# Side-chain swaps in a nanobody against a LysM domain-containing protein

The target is a LysM domain-containing protein from Actinomycetota.

Target sequence: MGASRRYVFPEPGDTLATLAERVMPGQPDAAKTLLSWNLHLAMRPFPVGAPGEILCTDVVYLEPPTARAGA

Starting nanobody, numbered sequentially along the chain: DVQLQESGGGLVQAGGSLRLSCAASGSLDDFLTVGWWRQAPGKEREFVARINILGIIRLADSVKGRFTISIDSAENTLALQMNRLKPEDTAVYYCFAEYKHVYWGQGTQVTVSS

Predicted starting complex, target first:
Amino acid sequence: MGASRRYVFPEPGDTLATLAERVMPGQPDAAKTLLSWNLHLAMRPFPVGAPGEILCTDVVYLEPPTARAGA
Amino acid sequence: DVQLQESGGGLVQAGGSLRLSCAASGSLDDFLTVGWWRQAPGKEREFVARINILGIIRLADSVKGRFTISIDSAENTLALQMNRLKPEDTAVYYCFAEYKHVYWGQGTQVTVSS
């Protein structure tokens, strides 16, 4: 319950680019868009493993961050 | 296929500066991430700095305050300005770029003498 964003986990061998193409097929700038929704990946202090690698345990949100003004 | 070529390496005294450049056959603004790794003799390759497609910069703790990473979009080059160099900065420096795959340059040697 609650306003949780939809998300997926990467498949083995995924990069952010391959995941973005799979979840947003044919969309221009899909990888940039997906990264903009997942600042925890964009701001990661060090690259995980080889450059470009994401983990099967990474939460990858499929929606932009939500913000609520007021109560 | 992407071609990356580093330049600007060399021998410098401790406390000195060097500026590395990386030229790419494709537009650097289109890569998800571009940056630098380095490898000293007998050690594993280690992260130095990167800029991602959102413009977010990360530097390794060991180089913060001394190194600056930038993209010159007009020249289509990635630069690493290295100031206050130390002997422990001695390594082969590799440019990298991520698109659908990760691409590496050939490496340029930086040697810092005490």
């Amino acid at each position: 319950m609650g306003a949780s964003r939809r998300y997926v986990f990467p498949e083995p061998g995924d990069t952010l680019a391959t995941l973005a193409e799979r979840v947003m097929p044919g969309q221009p700038d899909a990888a940039k868009t997906l990264l903009s929704w997942n600042l925890h990946l964009a701001m990661r202090p060090f690259p995980v493993g080889a450059p470009g690698e994401i983990l099967c345990t990474d939460v990858v949100y499929l929606e932009p961050p939500t913000a609520r003004a007021g109560a | 296929d992407v071609q990356l070529q580093e330049s600007g390496g060399g021998l410098v005294q401790a406390g000195g500066s060097l500026r590395l450049s990386c030229a790419a056959s494709g537009s650097l603004d289109d890569f998800l991430t571009v940056g630098w790794w380095r490898q000293a003799p007998g050690k594993e390759r280690e992260f130095v700095a990167r800029i991602n497609i959102l413009g977010i910069i990360r530097l390794a703790d060991s180089v913060k305050g001394r190194f600056t990473i930038s993209i010159d979009s007009a020249e289509n080059t990635l630069a690493l300005q290295m100031n206050r160099l130390k002997p422990e900065d001695t390594a082969v420096y590799y440019c990298f770029a991520e698109y659908k795959h990760v691409y590496w340059g050939q490496g340029t040697q930086v040697t810092v003498s005490s």

Every structure described here, and every gain, loss or lack of change in binding, is a computed estimate rather than a measurement.

## Round 1: Leu32→Arg

The starting design is the first baseline. Its Leu32, in CDR1, rests against the target's Leu16 and is swapped for arginine. Predicted binding is much weaker, and the swap is dropped. The variant has no reliable placement on the target, so its contacts cannot be read. A long, charged side chain is probably a poor partner for the nonpolar Leu16.

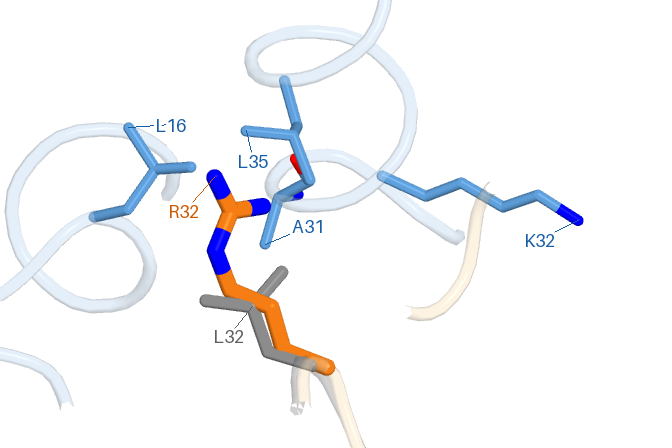
Leu32→Arg laid onto the baseline's pose near target Leu16, Ala31, Lys32 and Leu35, with the old side chain gray, the new one orange and target residues blue. These views use one predicted model apiece and draw its polar contacts as dashes; the text counts only contacts that most of the models share.

## Round 2: Ile53→Tyr

Ile53 in the binder's CDR2 lies against the target's Lys32. With tyrosine here, predicted binding is about the same, and isoleucine stays.

Tyr53 touches target Lys32 and Leu35 and hydrogen-bonds to the Lys32 backbone. The binder's Asp29 also gains a backbone hydrogen bond to Lys32, and its Leu32 reaches both target residues. However, binder Phe47 loses target Phe46, and the salt bridge from binder Lys100 to target Glu21 disappears. The gains and losses may simply cancel.

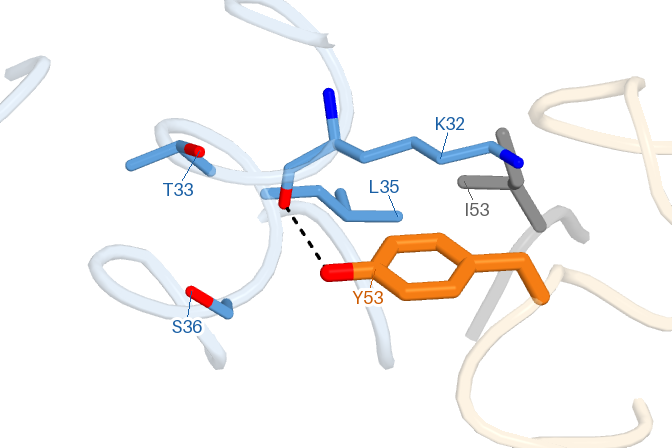
Ile53→Tyr beside target Lys32, Thr33, Leu35 and Ser36.

## Round 3: Arg50→Val

Arg50, in CDR2, hydrogen-bonds to the target backbone at Ala42 and Arg44. Swapping it for valine weakens predicted binding, so the baseline stands. No dependable pose emerges. Valine is short and has no side-chain hydrogen-bond donor, which suggests that the loss comes from removing arginine's links to the backbone.

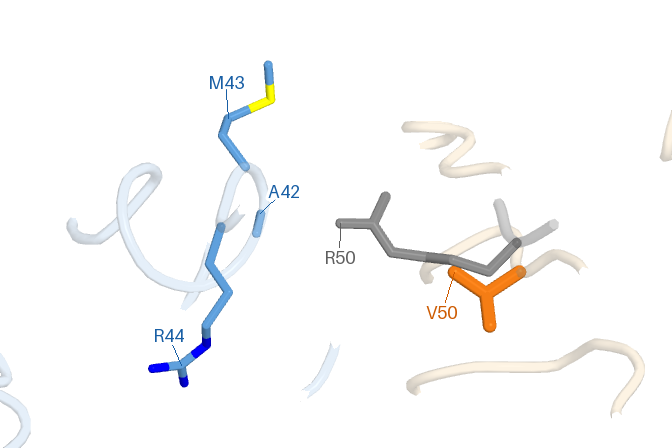
Arg50→Val with target Ala42, Met43 and Arg44.

## Round 4: Tyr99→Asp

The binder's Tyr99, in CDR3, only grazes the target's Ala17. Aspartate in its place leaves predicted binding essentially unchanged and is not adopted. Asp99 makes the same marginal contact. Since a large aromatic and a small acid fare alike, this side chain seems to contribute little in the current baseline.

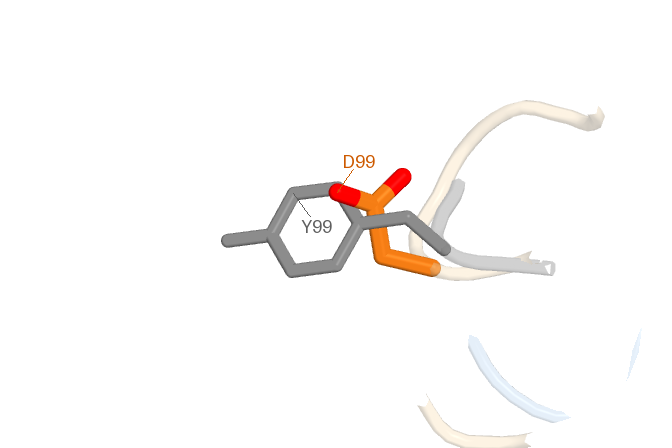
Tyr99→Asp, with no target residue near enough to be drawn.

## Round 5: Phe96→Leu

Phe96, at the base of the binder's CDR3, sits against the target's Pro51 and is swapped for leucine. Predicted binding holds about level, and the baseline keeps phenylalanine. Leu96 still touches Pro51, so an aromatic ring appears unnecessary at this position.

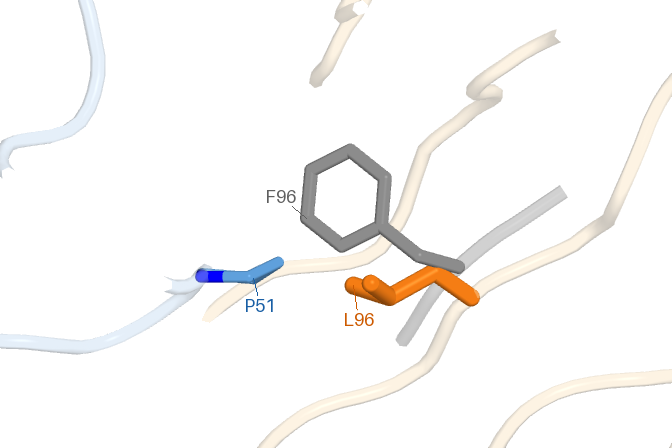
Phe96→Leu next to target Pro51.

## Round 6: Leu54→Phe

Leu54 in CDR2 nestles against Lys32, Leu35 and Ser36 on a target helix. Phenylalanine here gives weaker predicted binding and is set aside. The variant's position on the target is uncertain. Both residues are hydrophobic, so shape is the likelier cause: a broad, rigid ring may not settle against the helix as leucine does.

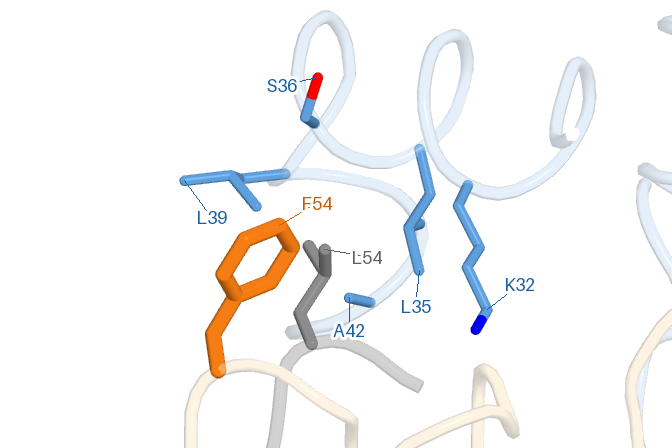
Leu54→Phe among target Lys32, Leu35, Ser36, Leu39 and Ala42.

## Round 7: Leu54→Val

The same binder leucine, with its contacts to target Lys32, Leu35 and Ser36, is swapped for valine. Predicted binding is weaker here too, and Leu54 remains. The model offers no trustworthy pose. Valine may be too short to reach across the patch. With both a larger and a smaller nonpolar residue faring worse, the site seems to select for leucine's size and shape.

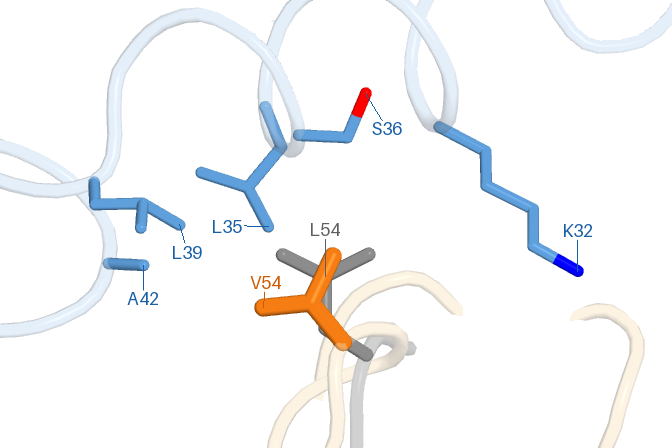
Leu54→Val among target Lys32, Leu35, Ser36, Leu39 and Ala42.

## Round 8: Ile53→Arg

Arginine replaces the binder's Ile53, which leans on the target's Lys32. The result is far weaker predicted binding, and the swap is discarded. No convincing complex is obtained. Bulk alone is an unlikely explanation, because tyrosine is tolerated. More plausibly, arginine brings a positive charge close to that of the lysine while giving up a compact nonpolar surface.

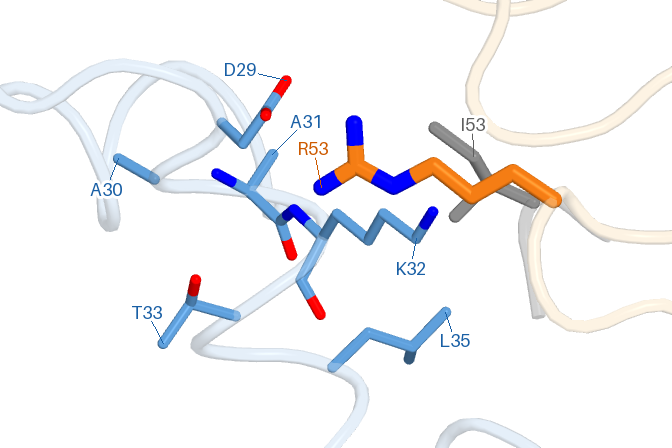
Ile53→Arg laid onto the baseline's pose near target Ala31, Lys32, Thr33 and Leu35.

## Round 9: Val102→Thr

Val102 in CDR3 touches the target's Pro51 and is swapped for threonine, which is similar in shape but carries a hydroxyl. Predicted binding shows no clear change, so valine is retained. Thr102 hydrogen-bonds to the Pro51 backbone in place of the nonpolar contact. A polar group must shed water to form such a bond, which may be why the exchange comes out even.

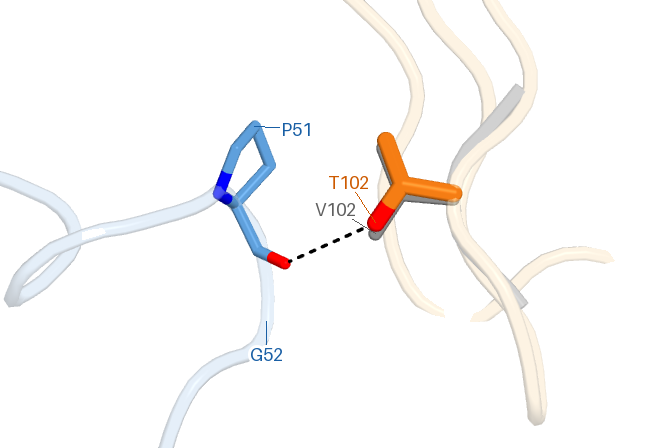
Val102→Thr beside target Pro51 and Gly52.

## Round 10: Ile56→Thr

The binder's Ile56, in CDR2, covers the target's Ala42 and Met43. With threonine, predicted binding is weaker, and the baseline is unchanged. The variant cannot be placed with confidence. Threonine keeps isoleucine's branch at the β-carbon but is smaller and more polar, so it probably covers these two nonpolar residues less well.

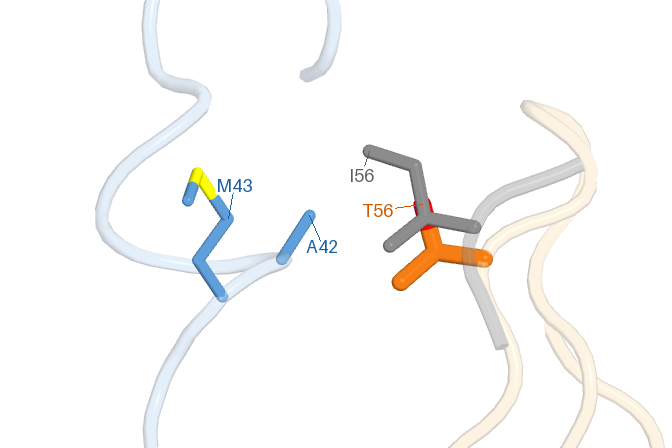
Ile56→Thr with target Ala42 and Met43.

## Round 11: Glu98→Gln

Glu98 in CDR3 lies against the target's Gly52. Its neutral counterpart, glutamine, weakens predicted binding and is not kept. The resulting pose is too uncertain to interpret. The two side chains are nearly the same size, which points to a role for the charge or the hydrogen-bonding pattern. Glu98 makes no salt bridge to the target, however, and its contacts do not explain the loss.

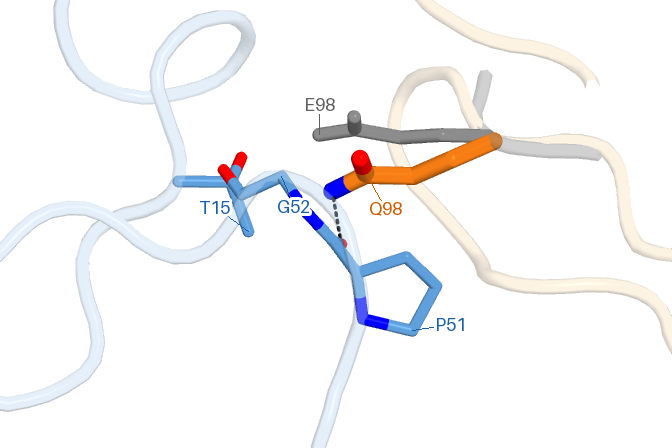
Glu98→Gln near target Thr15, Pro51 and Gly52.

## Round 12: Leu32→Val

The binder's Leu32, in contact with the target's Leu16, is shortened to valine. Predicted binding is much stronger, and this variant becomes the baseline.

Val32 keeps the Leu16 contact, and the additions appear in CDR3. Binder Glu98 now touches target Thr15, Tyr99 forms a backbone hydrogen bond to Thr15, and Lys100 reaches target Thr18. A likely reading is that the smaller side chain preserves the nonpolar pairing while letting CDR3 settle closer to the target.

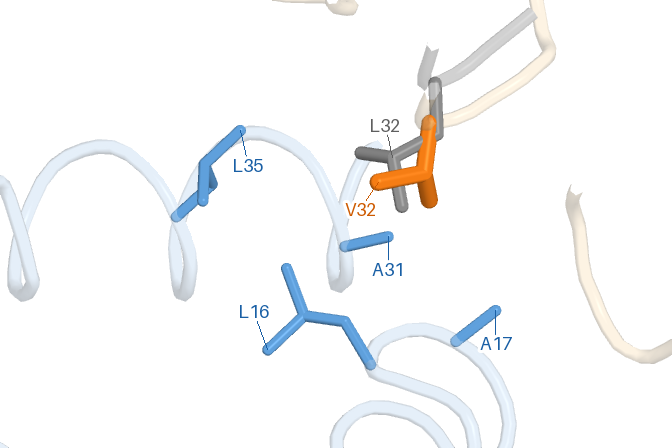
Leu32→Val beside target Leu16, Ala17, Ala31 and Leu35.

## Round 13: Val32→Asp

Val32 of the new baseline, resting on target Leu16, is swapped for aspartate. This makes predicted binding far weaker, and valine stays. The variant finds no well-defined pose. Aspartate is close to valine in size, so compactness is evidently not enough. Together with the arginine result, this suggests that the surface around Leu16 disfavors a charge of either sign.

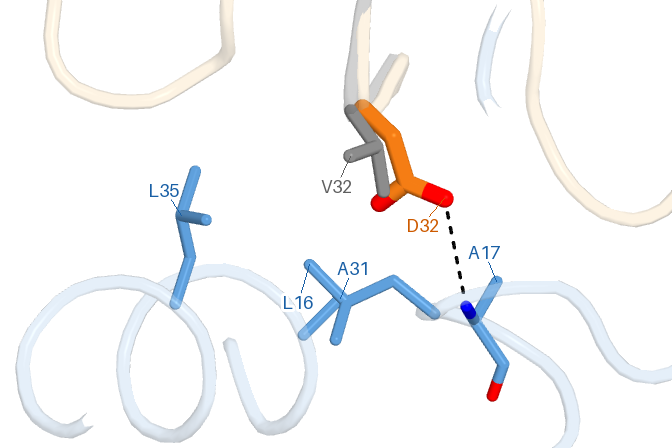
Val32→Asp beside target Leu16, Ala17, Ala31 and Leu35.

## Round 14: Ile53→Ser

Serine takes the place of binder Ile53, the neighbor of target Lys32. Predicted binding is much weaker, and the swap is not carried forward. Ser53 still touches Lys32, so the contacts alone do not account for the drop. Isoleucine and tyrosine both offer a sizable uncharged surface to the lysine's hydrocarbon stem, and serine may be too small and polar to do so.

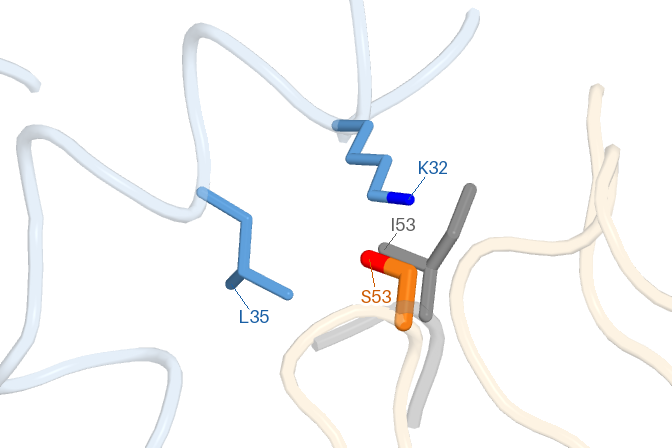
Ile53→Ser with target Lys32 and Leu35.

## Round 15: Ile56→Trp

The binder's Ile56, over target Ala42 and Met43, is enlarged to tryptophan. The variant has weaker predicted binding, and isoleucine is kept.

Trp56 holds both contacts and adds target Leu39. Elsewhere, binder Phe47 loses target Pro47, Leu54 loses target Lys32, and Glu98 loses target Thr15. The large ring may shift the whole nanobody, gaining locally at the expense of the wider fit. Given the threonine result, a medium-sized nonpolar residue seems to suit this site.

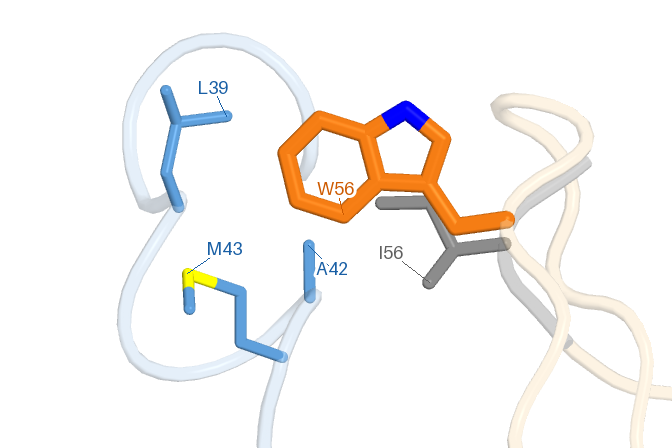
Ile56→Trp against target Leu39, Ala42 and Met43.

## Round 16: Phe96→Ile

Binder Phe96, which contacts the target's Pro51, is swapped for isoleucine. Predicted binding is stronger, and the variant becomes the baseline, with Val32 retained.

Ile96 itself has no persistent contact with the target. Instead, the binder's Thr33 and Trp37 gain contacts with target Phe46, while binder Phe47 trades target Pro47 for Pro45. The benefit appears indirect, perhaps because the target loop has room to reseat against the framework. Leucine was neutral here, so isoleucine's β-branching may matter, although the two were tested on different baselines.

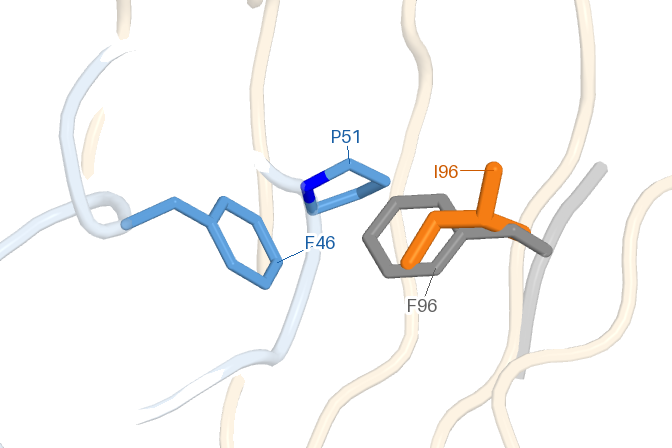
Phe96→Ile near target Phe46 and Pro51.

## Round 17: Arg50→Lys

In this baseline, binder Arg50 hydrogen-bonds to the target backbone at Ala42, Arg44 and Pro45 and lies against target Phe46. Swapping it for lysine gives weaker predicted binding, so arginine remains.

Lys50 merely brushes target Pro47. The contacts of binder Thr33 and Trp37 with Phe46 vanish, as does that of binder Phe47 with Pro45. Positive charge alone appears insufficient. Arginine's flat guanidinium group can donate hydrogen bonds to several carbonyls at once, and neither lysine nor valine is likely to reproduce that arrangement.

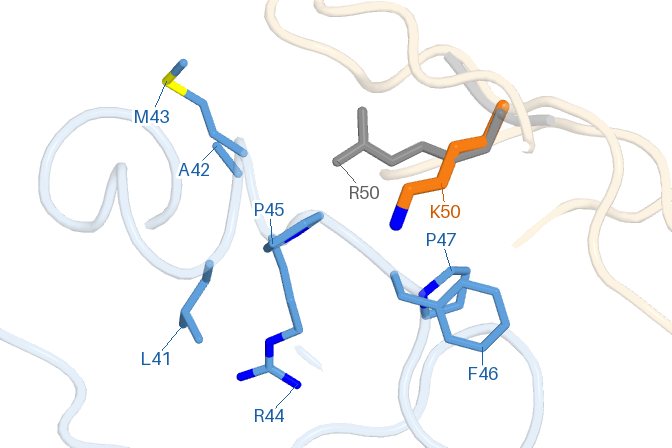
Arg50→Lys along the target segment from Leu41 to Pro47.

## The final design

The best design overall carries Leu32→Val + Phe96→Ile. Its predicted binding is much stronger than that of the starting nanobody, and its interface is modelled with confidence.

Final sequence: DVQLQESGGGLVQAGGSLRLSCAASGSLDDFVTVGWWRQAPGKEREFVARINILGIIRLADSVKGRFTISIDSAENTLALQMNRLKPEDTAVYYCIAEYKHVYWGQGTQVTVSS

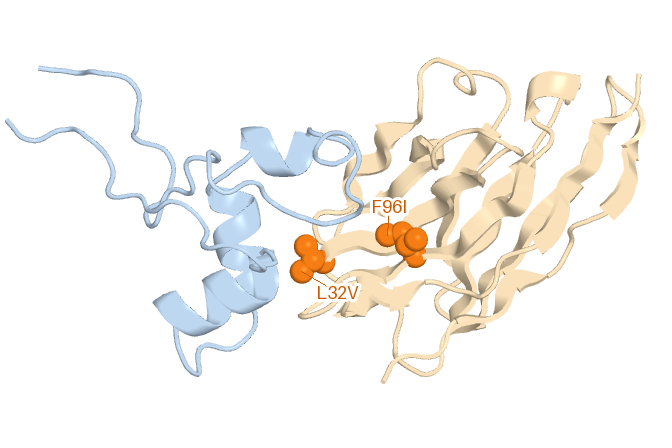
The whole final complex, with the target pale blue, the binder pale orange and the changed side chains, Val32 and Ile96, as orange spheres.

## What this target wants from a binder

The predictions favor arginine at binder position 50, bonded to the target backbone at Ala42, Arg44 and Pro45. Binder Asn52 and Arg58 add hydrogen bonds to the backbone of the same stretch, while Thr33, Trp37, Phe47, Val102 and Trp104 meet the target loop around Phe46 and Pro51. Of these supporting positions, only 102 was varied, and it accepts threonine.

Against the target's helices, the predictions favor closely sized nonpolar side chains: valine at binder position 32 for Leu16, leucine at 54 for Lys32, Leu35 and Ser36, and isoleucine at 56 for Ala42 and Met43. Binder position 53 does best with a substantial uncharged residue, either isoleucine or tyrosine.

In CDR3, isoleucine is favored at 96, apparently for the packing it permits nearby, and glutamate is favored over glutamine at 98. Binder Tyr99 and Lys100 form backbone hydrogen bonds to target Thr15, and Lys100 pairs with target Glu21.

The swaps to avoid, by these predictions, are a charge at binder position 32, arginine or serine at 53, valine or lysine at 50, and residues much bulkier or smaller than the originals at 54 and 56. An extra contact at the swapped residue is a poor guide on its own, since both predicted gains come with new contacts elsewhere in the interface.